Engineer: A loop tryptophan, flanked by a proline and a histidine, marks this site on the ray-finned fish protein Si:ch211-212d10.2.

The target sequence is: MASGCGEEDGQAEGASWRLIGPVAALSSRRCRLLFSSLGRGSDVCLFYVKGEFFAMDARCAHSGGPLCEGDIEEVEGVLQVFCPWHDYNFDLRTGKSGTSLQQNVYEVKQEDGNVHVKHSGRLSLEPFPVGRRS

The starting minibinder is: GPEEYERHMRRYYRVKAFAERFYEELKRNPGLSLEDFRRRLLREVPGTPENRVRRRYQRLQRRL

Here is the predicted structure of the unmutated complex.
């Protein structure tokens, strides 16, 4: 089987470090959408702000608005993203808001000049082909 | 769905475009107030949340 990158059998057991791409390329934008093999509800925003990467679910916990399109502001020392739909805001590091809403956040690391995100699905800078990945 | 998404994003970007135009006036007339901003913005983009109105104006003031 030519699954190359996939030769992994235990992909469904839990979160694993997912290679996203080179730091140099990924640090050129404030936010990028990472497509999830688990479906659109599990897509991830990869933020790059003040020299640091952050990862959280791409859809706002309130009504599914696109957080990658939102404003990012530092409020009292805390970096936050504001959802473009209803202006709910979430701490980039923790996913917490001033309400009962919570965004899932994911660990990010840099290793050998590449960015990795810890996630239970495969993550891609490109949409997954229809009908194959899952 | 897709229609709701487009409605939300169109409104959102209209506010951003308005804010940039207002900023050009604000640079020339720093006396323009939050109420001036609010009144003009709501006339162009009705339904903009008050938090967004206030936050956008304050952001423009910080850029001066």

How do they meet?

Analyst: Every structure and every change in binding here is a prediction, with no measurement behind it. The binder's first helix lies against target Pro66, Pro84, Trp85 and His86 and reaches Glu69 and Asp71. Its third helix presents arginines to target Asp71, Glu73 and Asp87. Each trial is compared with the incumbent, the best design so far.

Engineer: The first trial is Tyr12Val, in the first helix. That tyrosine rests on target Pro84 and hydrogen-bonds to the Asp71 side chain and the backbone of Glu69 and Asp71. What happens?

Analyst: The substitution is predicted to be strongly deleterious, and no reliable binding arrangement emerges. Valine is probably too short to cover the surface beneath the ring.

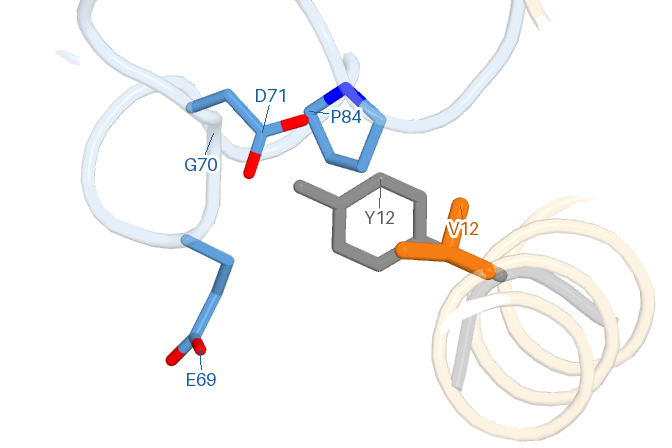
Tyr12Val overlaid on the incumbent's pose, with the old side chain gray, the new one orange, and target Glu69, Gly70, Asp71 and Pro84 blue. In every panel, a dashed line is a polar contact in that particular model; the text goes by what most predictions agree on, which may be fewer bonds.

Engineer: What about Glu4Val+Tyr12Gln? It changes the same tyrosine and a first-helix glutamate that grazes target Trp85.

Analyst: The pair is predicted to be highly deleterious, leaving the binder's placement uncertain. Glutamine can hydrogen-bond but lacks a flat ring, which may matter, though neither substitution is isolated.

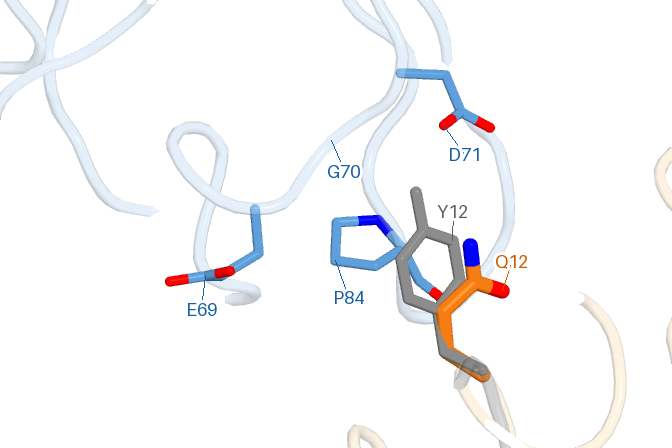
Tyr12Gln with target Glu69, Gly70, Asp71 and Pro84.

Engineer: And Tyr12Glu+Arg59Ala? Binder Arg59, in the third helix, forms a salt bridge with target Asp71 and sits near target Arg30.

Analyst: A large deleterious effect is predicted, with no dependable complex. Adding an acid while removing a positive charge plausibly suits this acidic surface poorly.

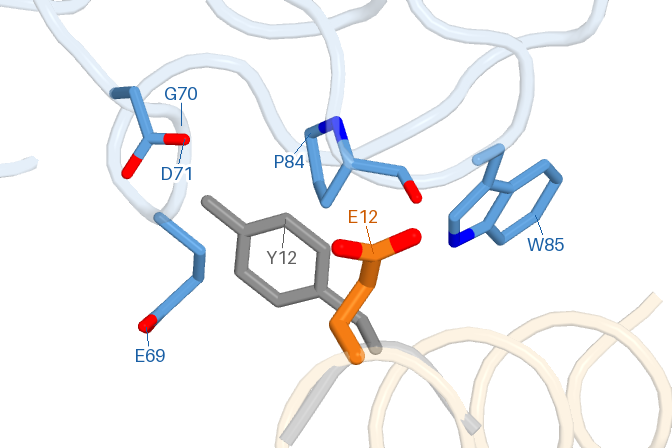
Tyr12Glu overlaid on the incumbent's pose, with target Glu69, Gly70, Asp71, Pro84 and Trp85.

Engineer: Binder Lys16, in the first helix, only brushes target Asp71. How does Lys16His fare?

Analyst: It is predicted to be strongly deleterious, and the binder cannot be placed with confidence. So slight a contact does not explain that, although lysine's charge may help attract the target.

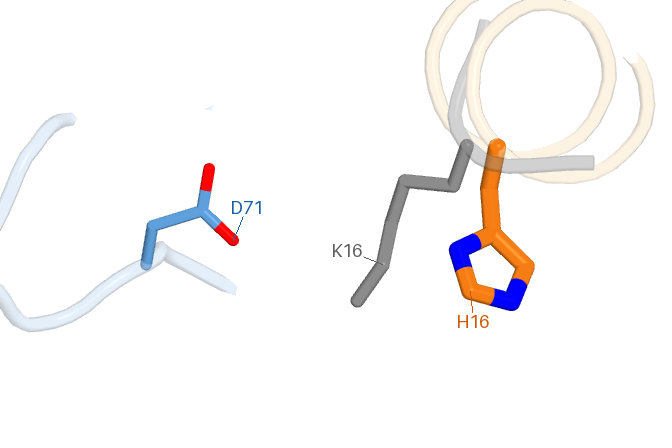
Lys16His overlaid on the incumbent's pose, beside target Asp71.

Engineer: Tyr12Arg+Lys16Val changes both of those neighbours of target Asp71. What is the result?

Analyst: The prediction is again heavily deleterious, without a trustworthy pose. A positive charge at position 12 apparently cannot make up for losing the ring and the lysine together.

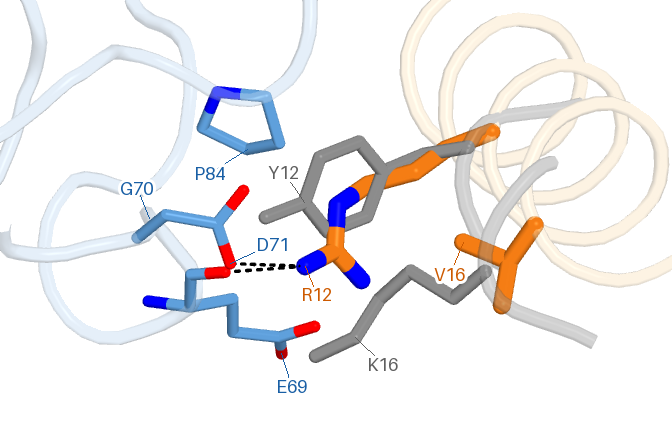
Tyr12Arg+Lys16Val with target Glu69, Gly70, Asp71 and Pro84.

Engineer: Next is His8Val+Asn51Lys. First-helix His8 lies against target Trp85 and His86, while third-helix Asn51 just reaches target Asp87.

Analyst: This is predicted to be neutral, so the starting design remains the incumbent. Val8 keeps the Trp85 contact but loses His86. Lys51 leans on Asp87 and hydrogen-bonds to its backbone, and binder Lys16 gains a salt bridge to target Asp71. The gains and the loss may cancel.

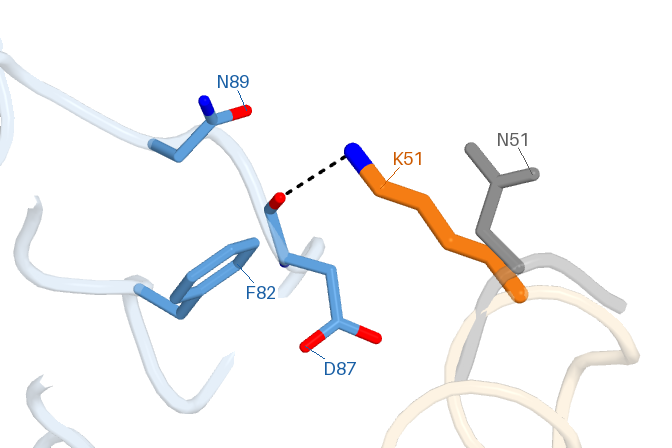
Asn51Lys with target Phe82, Asp87 and Asn89.

Engineer: Binder Met9, in the first helix, nestles among target Pro66, Glu69 and Pro84. What does Met9Ile do?

Analyst: It is predicted to be severely deleterious, and no convincing pose remains. Isoleucine is also hydrophobic, but it branches near the backbone and probably cannot follow methionine's flexible path between the prolines.

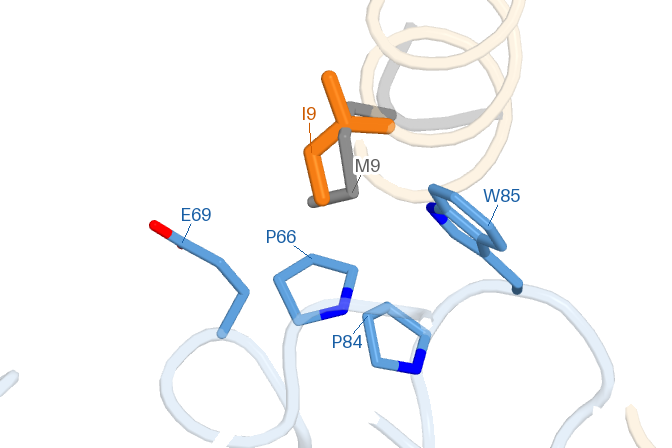
Met9Ile with target Pro66, Glu69, Pro84 and Trp85.

Engineer: And Met9Ile+Tyr12Gly, at two positions that both touch target Pro84?

Analyst: Together they are predicted to be strongly deleterious, with the docking unresolved. Met9Ile is already costly alone, and glycine removes the ring and may loosen the helix.

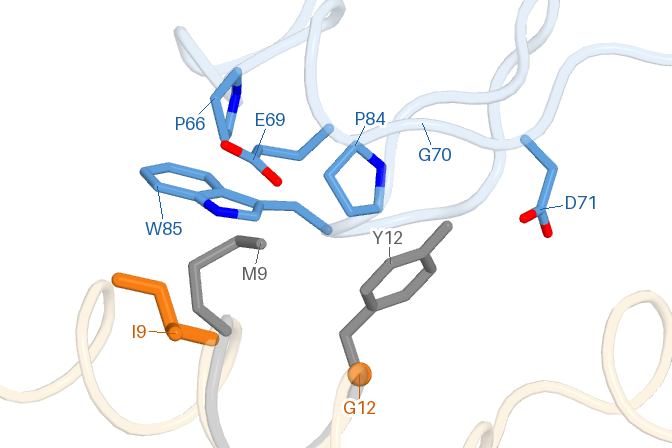
Met9Ile+Tyr12Gly overlaid on the incumbent's pose, with target Pro66, Glu69, Gly70, Asp71, Pro84 and Trp85.

Engineer: What of Tyr12Phe+Arg59Lys? Both original residues make polar contacts with target Asp71.

Analyst: The pair is predicted to be beneficial, and both substitutions enter the incumbent. Phe12 rests against target Asp71 and Pro84 without tyrosine's hydrogen bonds. Lys59 pairs with target Glu73 and no longer sits close to Arg30, while binder Lys16 gains a salt bridge to Asp71. The ring seems to matter more than its hydroxyl, though either substitution could supply the gain.

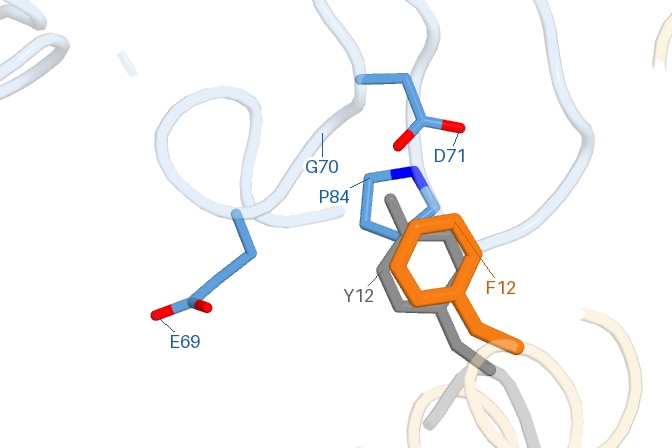
Tyr12Phe with target Glu69, Gly70, Asp71 and Pro84.

Engineer: Binder Arg52, in the third helix, hydrogen-bonds to the backbone of target Cys83 and Pro84 and forms a salt bridge with Asp87. How does Arg52Val compare?

Analyst: On this incumbent it is predicted to be strongly deleterious. Val52 touches only target His86, and binder Glu4, His8 and Pro49 lose contacts with that loop. Despite new hydrogen bonds from binder Asn51 and Arg55, the loop may be less well seated in this variant.

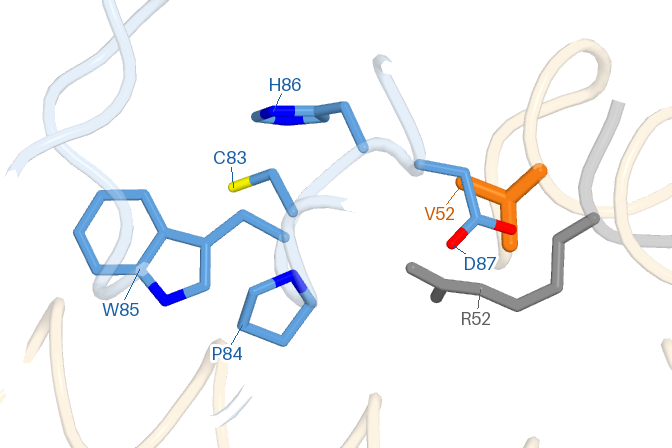
Arg52Val with target Cys83, Pro84, Trp85, His86 and Asp87.

Engineer: What about His8Trp, where the histidine meets target Trp85 and His86?

Analyst: A strongly deleterious change is predicted, with no reliable placement. Since the smaller valine is tolerated here alongside Asn51Lys, tryptophan may simply be too bulky.

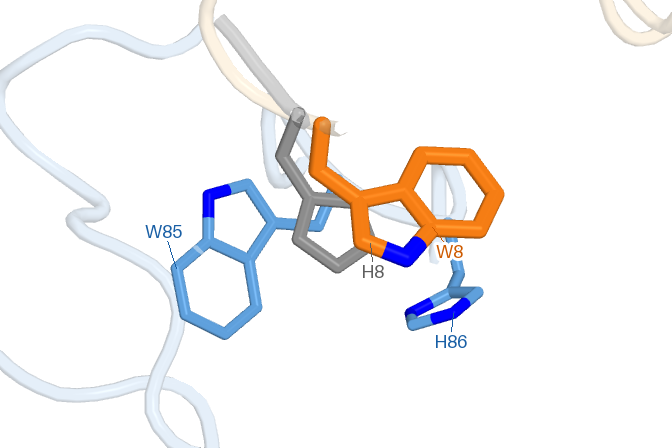
His8Trp with target Trp85 and His86.

Engineer: Met9Trp+Arg52Phe replaces the methionine by the target's prolines and the arginine by its Asp87. What follows?

Analyst: The combination is predicted to be highly deleterious and yields no credible complex. Two large rings might crowd the loop around target Pro84, but their effects cannot be separated.

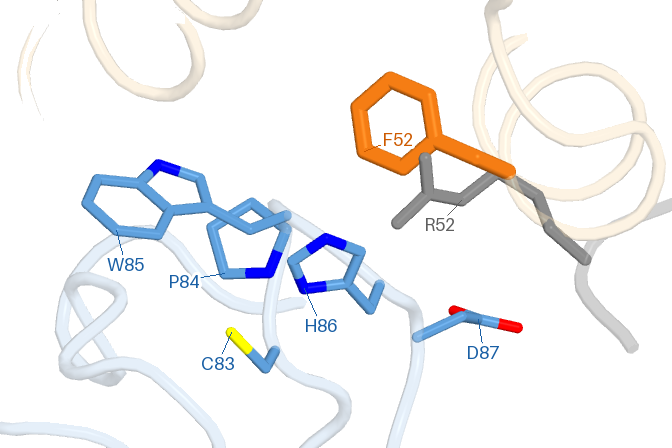
Arg52Phe with target Cys83, Pro84, Trp85, His86 and Asp87.

Engineer: Binder Lys59 has a salt bridge to target Glu73. What does Lys59Asn give?

Analyst: It is predicted to be beneficial and is carried forward. Asn59 hydrogen-bonds to the same glutamate. A shorter polar side chain may lose less freedom on binding, though the contacts alone do not explain the gain.

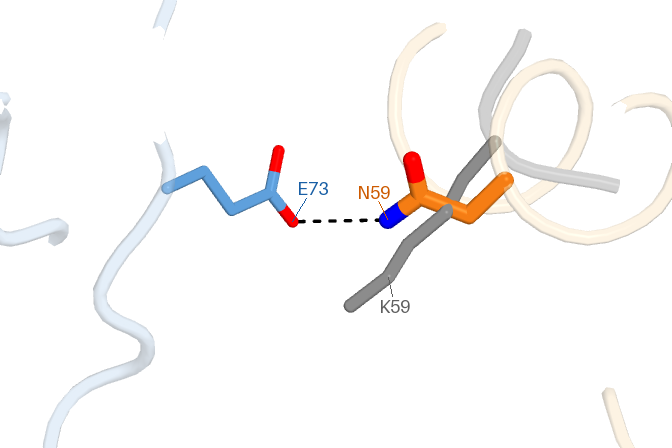
Lys59Asn with target Glu73.

Engineer: Then Arg52Val+Arg56Tyr? Arg52 still holds the target's loop backbone and Asp87, and Arg56, a turn along the helix, pairs with target Asp71.

Analyst: The predicted effect is neutral, so neither is kept. Val52 rests on Asp87, and Tyr56 hydrogen-bonds to Asp71. Valine's effect thus appears to depend on its neighbours, with either Tyr56 or the inherited Asn59 perhaps accommodating it.

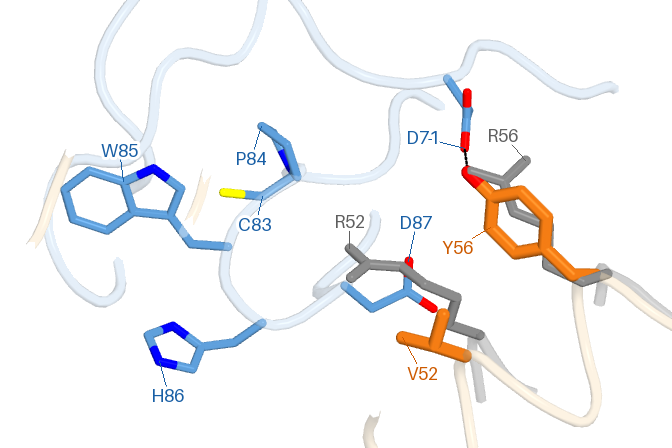
Arg52Val+Arg56Tyr with target Asp71, Cys83, Pro84, Trp85, His86 and Asp87.

Engineer: How about Arg52Asp+Asn59Met, changing the partners of target Asp87 and Glu73?

Analyst: That is predicted to be deleterious. Asp52 puts a negative charge beside Asp87, Met59 touches Glu73 without a hydrogen bond, and binder Asn51 loses its hydrogen bond to Asp87. Repulsion and lost polar contacts could both contribute.

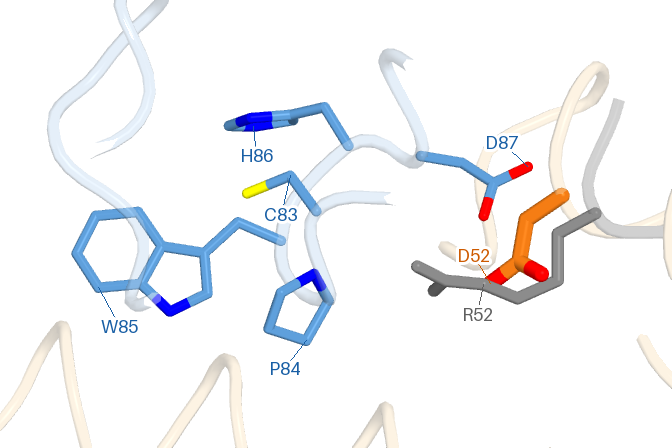
Arg52Asp with target Cys83, Pro84, Trp85, His86 and Asp87.

Engineer: And Arg52Val+Asn59Ser, starting from those same contacts?

Analyst: This pair is predicted to be beneficial and gives a new incumbent. Val52 lies against target Asp87, and Ser59 keeps the hydrogen bond to Glu73. Binder Pro49 and Asn51 lose loop contacts, but binder Arg62 regains its starting salt bridge to Glu73 and touches target Val75. The small serine may let the helix settle along that strand, though neither substitution can take the credit alone.

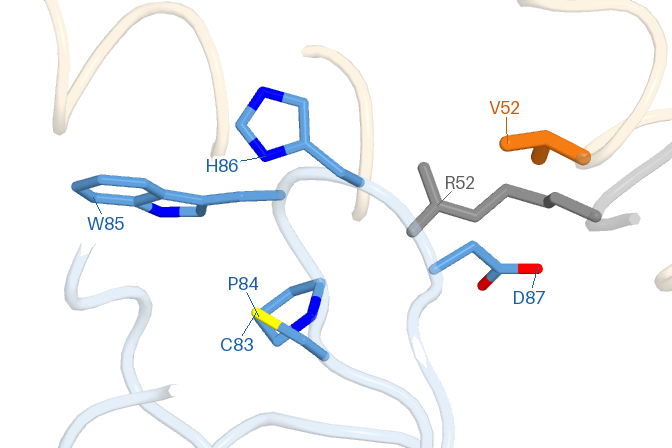
Arg52Val with target Cys83, Pro84, Trp85, His86 and Asp87.

Engineer: Which design is best overall?

Analyst: The one carrying Tyr12Phe+Arg52Val+Arg59Ser relative to the start, a combination predicted to be strongly beneficial.

Its sequence is: GPEEYERHMRRFYRVKAFAERFYEELKRNPGLSLEDFRRRLLREVPGTPENVVRRRYQSLQRRL

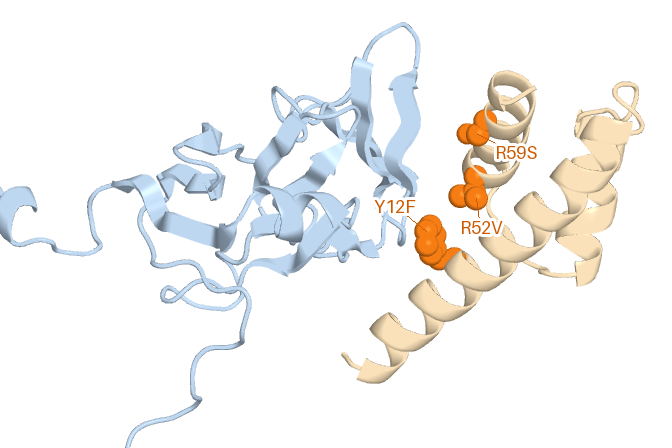
The final complex, with the target pale blue, the binder pale orange, and the side chains of Tyr12Phe+Arg52Val+Arg59Ser as orange spheres.

Engineer: So what does this target want from a binder?

Analyst: The predictions favor a first helix that fits closely over the target's prolines and tryptophan. Binder Tyr5 and His8 cover target Trp85, flexible Met9 reaches Pro66 and Pro84, and an aromatic ring at position 12 lies over Gly70, Asp71 and Pro84. Binder Tyr13 adds a hydrogen bond to target Glu69.

Around that patch they favor positive charge, with binder Lys16, Arg55, Arg56 and Arg62 meeting target Asp71, Glu73 and Asp87. Position 59 does well with a small polar side chain facing Glu73. Valine at 52 is favored together with Ser59, but costly as a lone change beside Lys59.

They argue against nonaromatic residues at 12, isoleucine at 9, tryptophan at 8 and histidine at 16. Less certainly, because the evidence comes from paired substitutions, they also disfavor large rings at 9 and 52 and acids facing the target's own.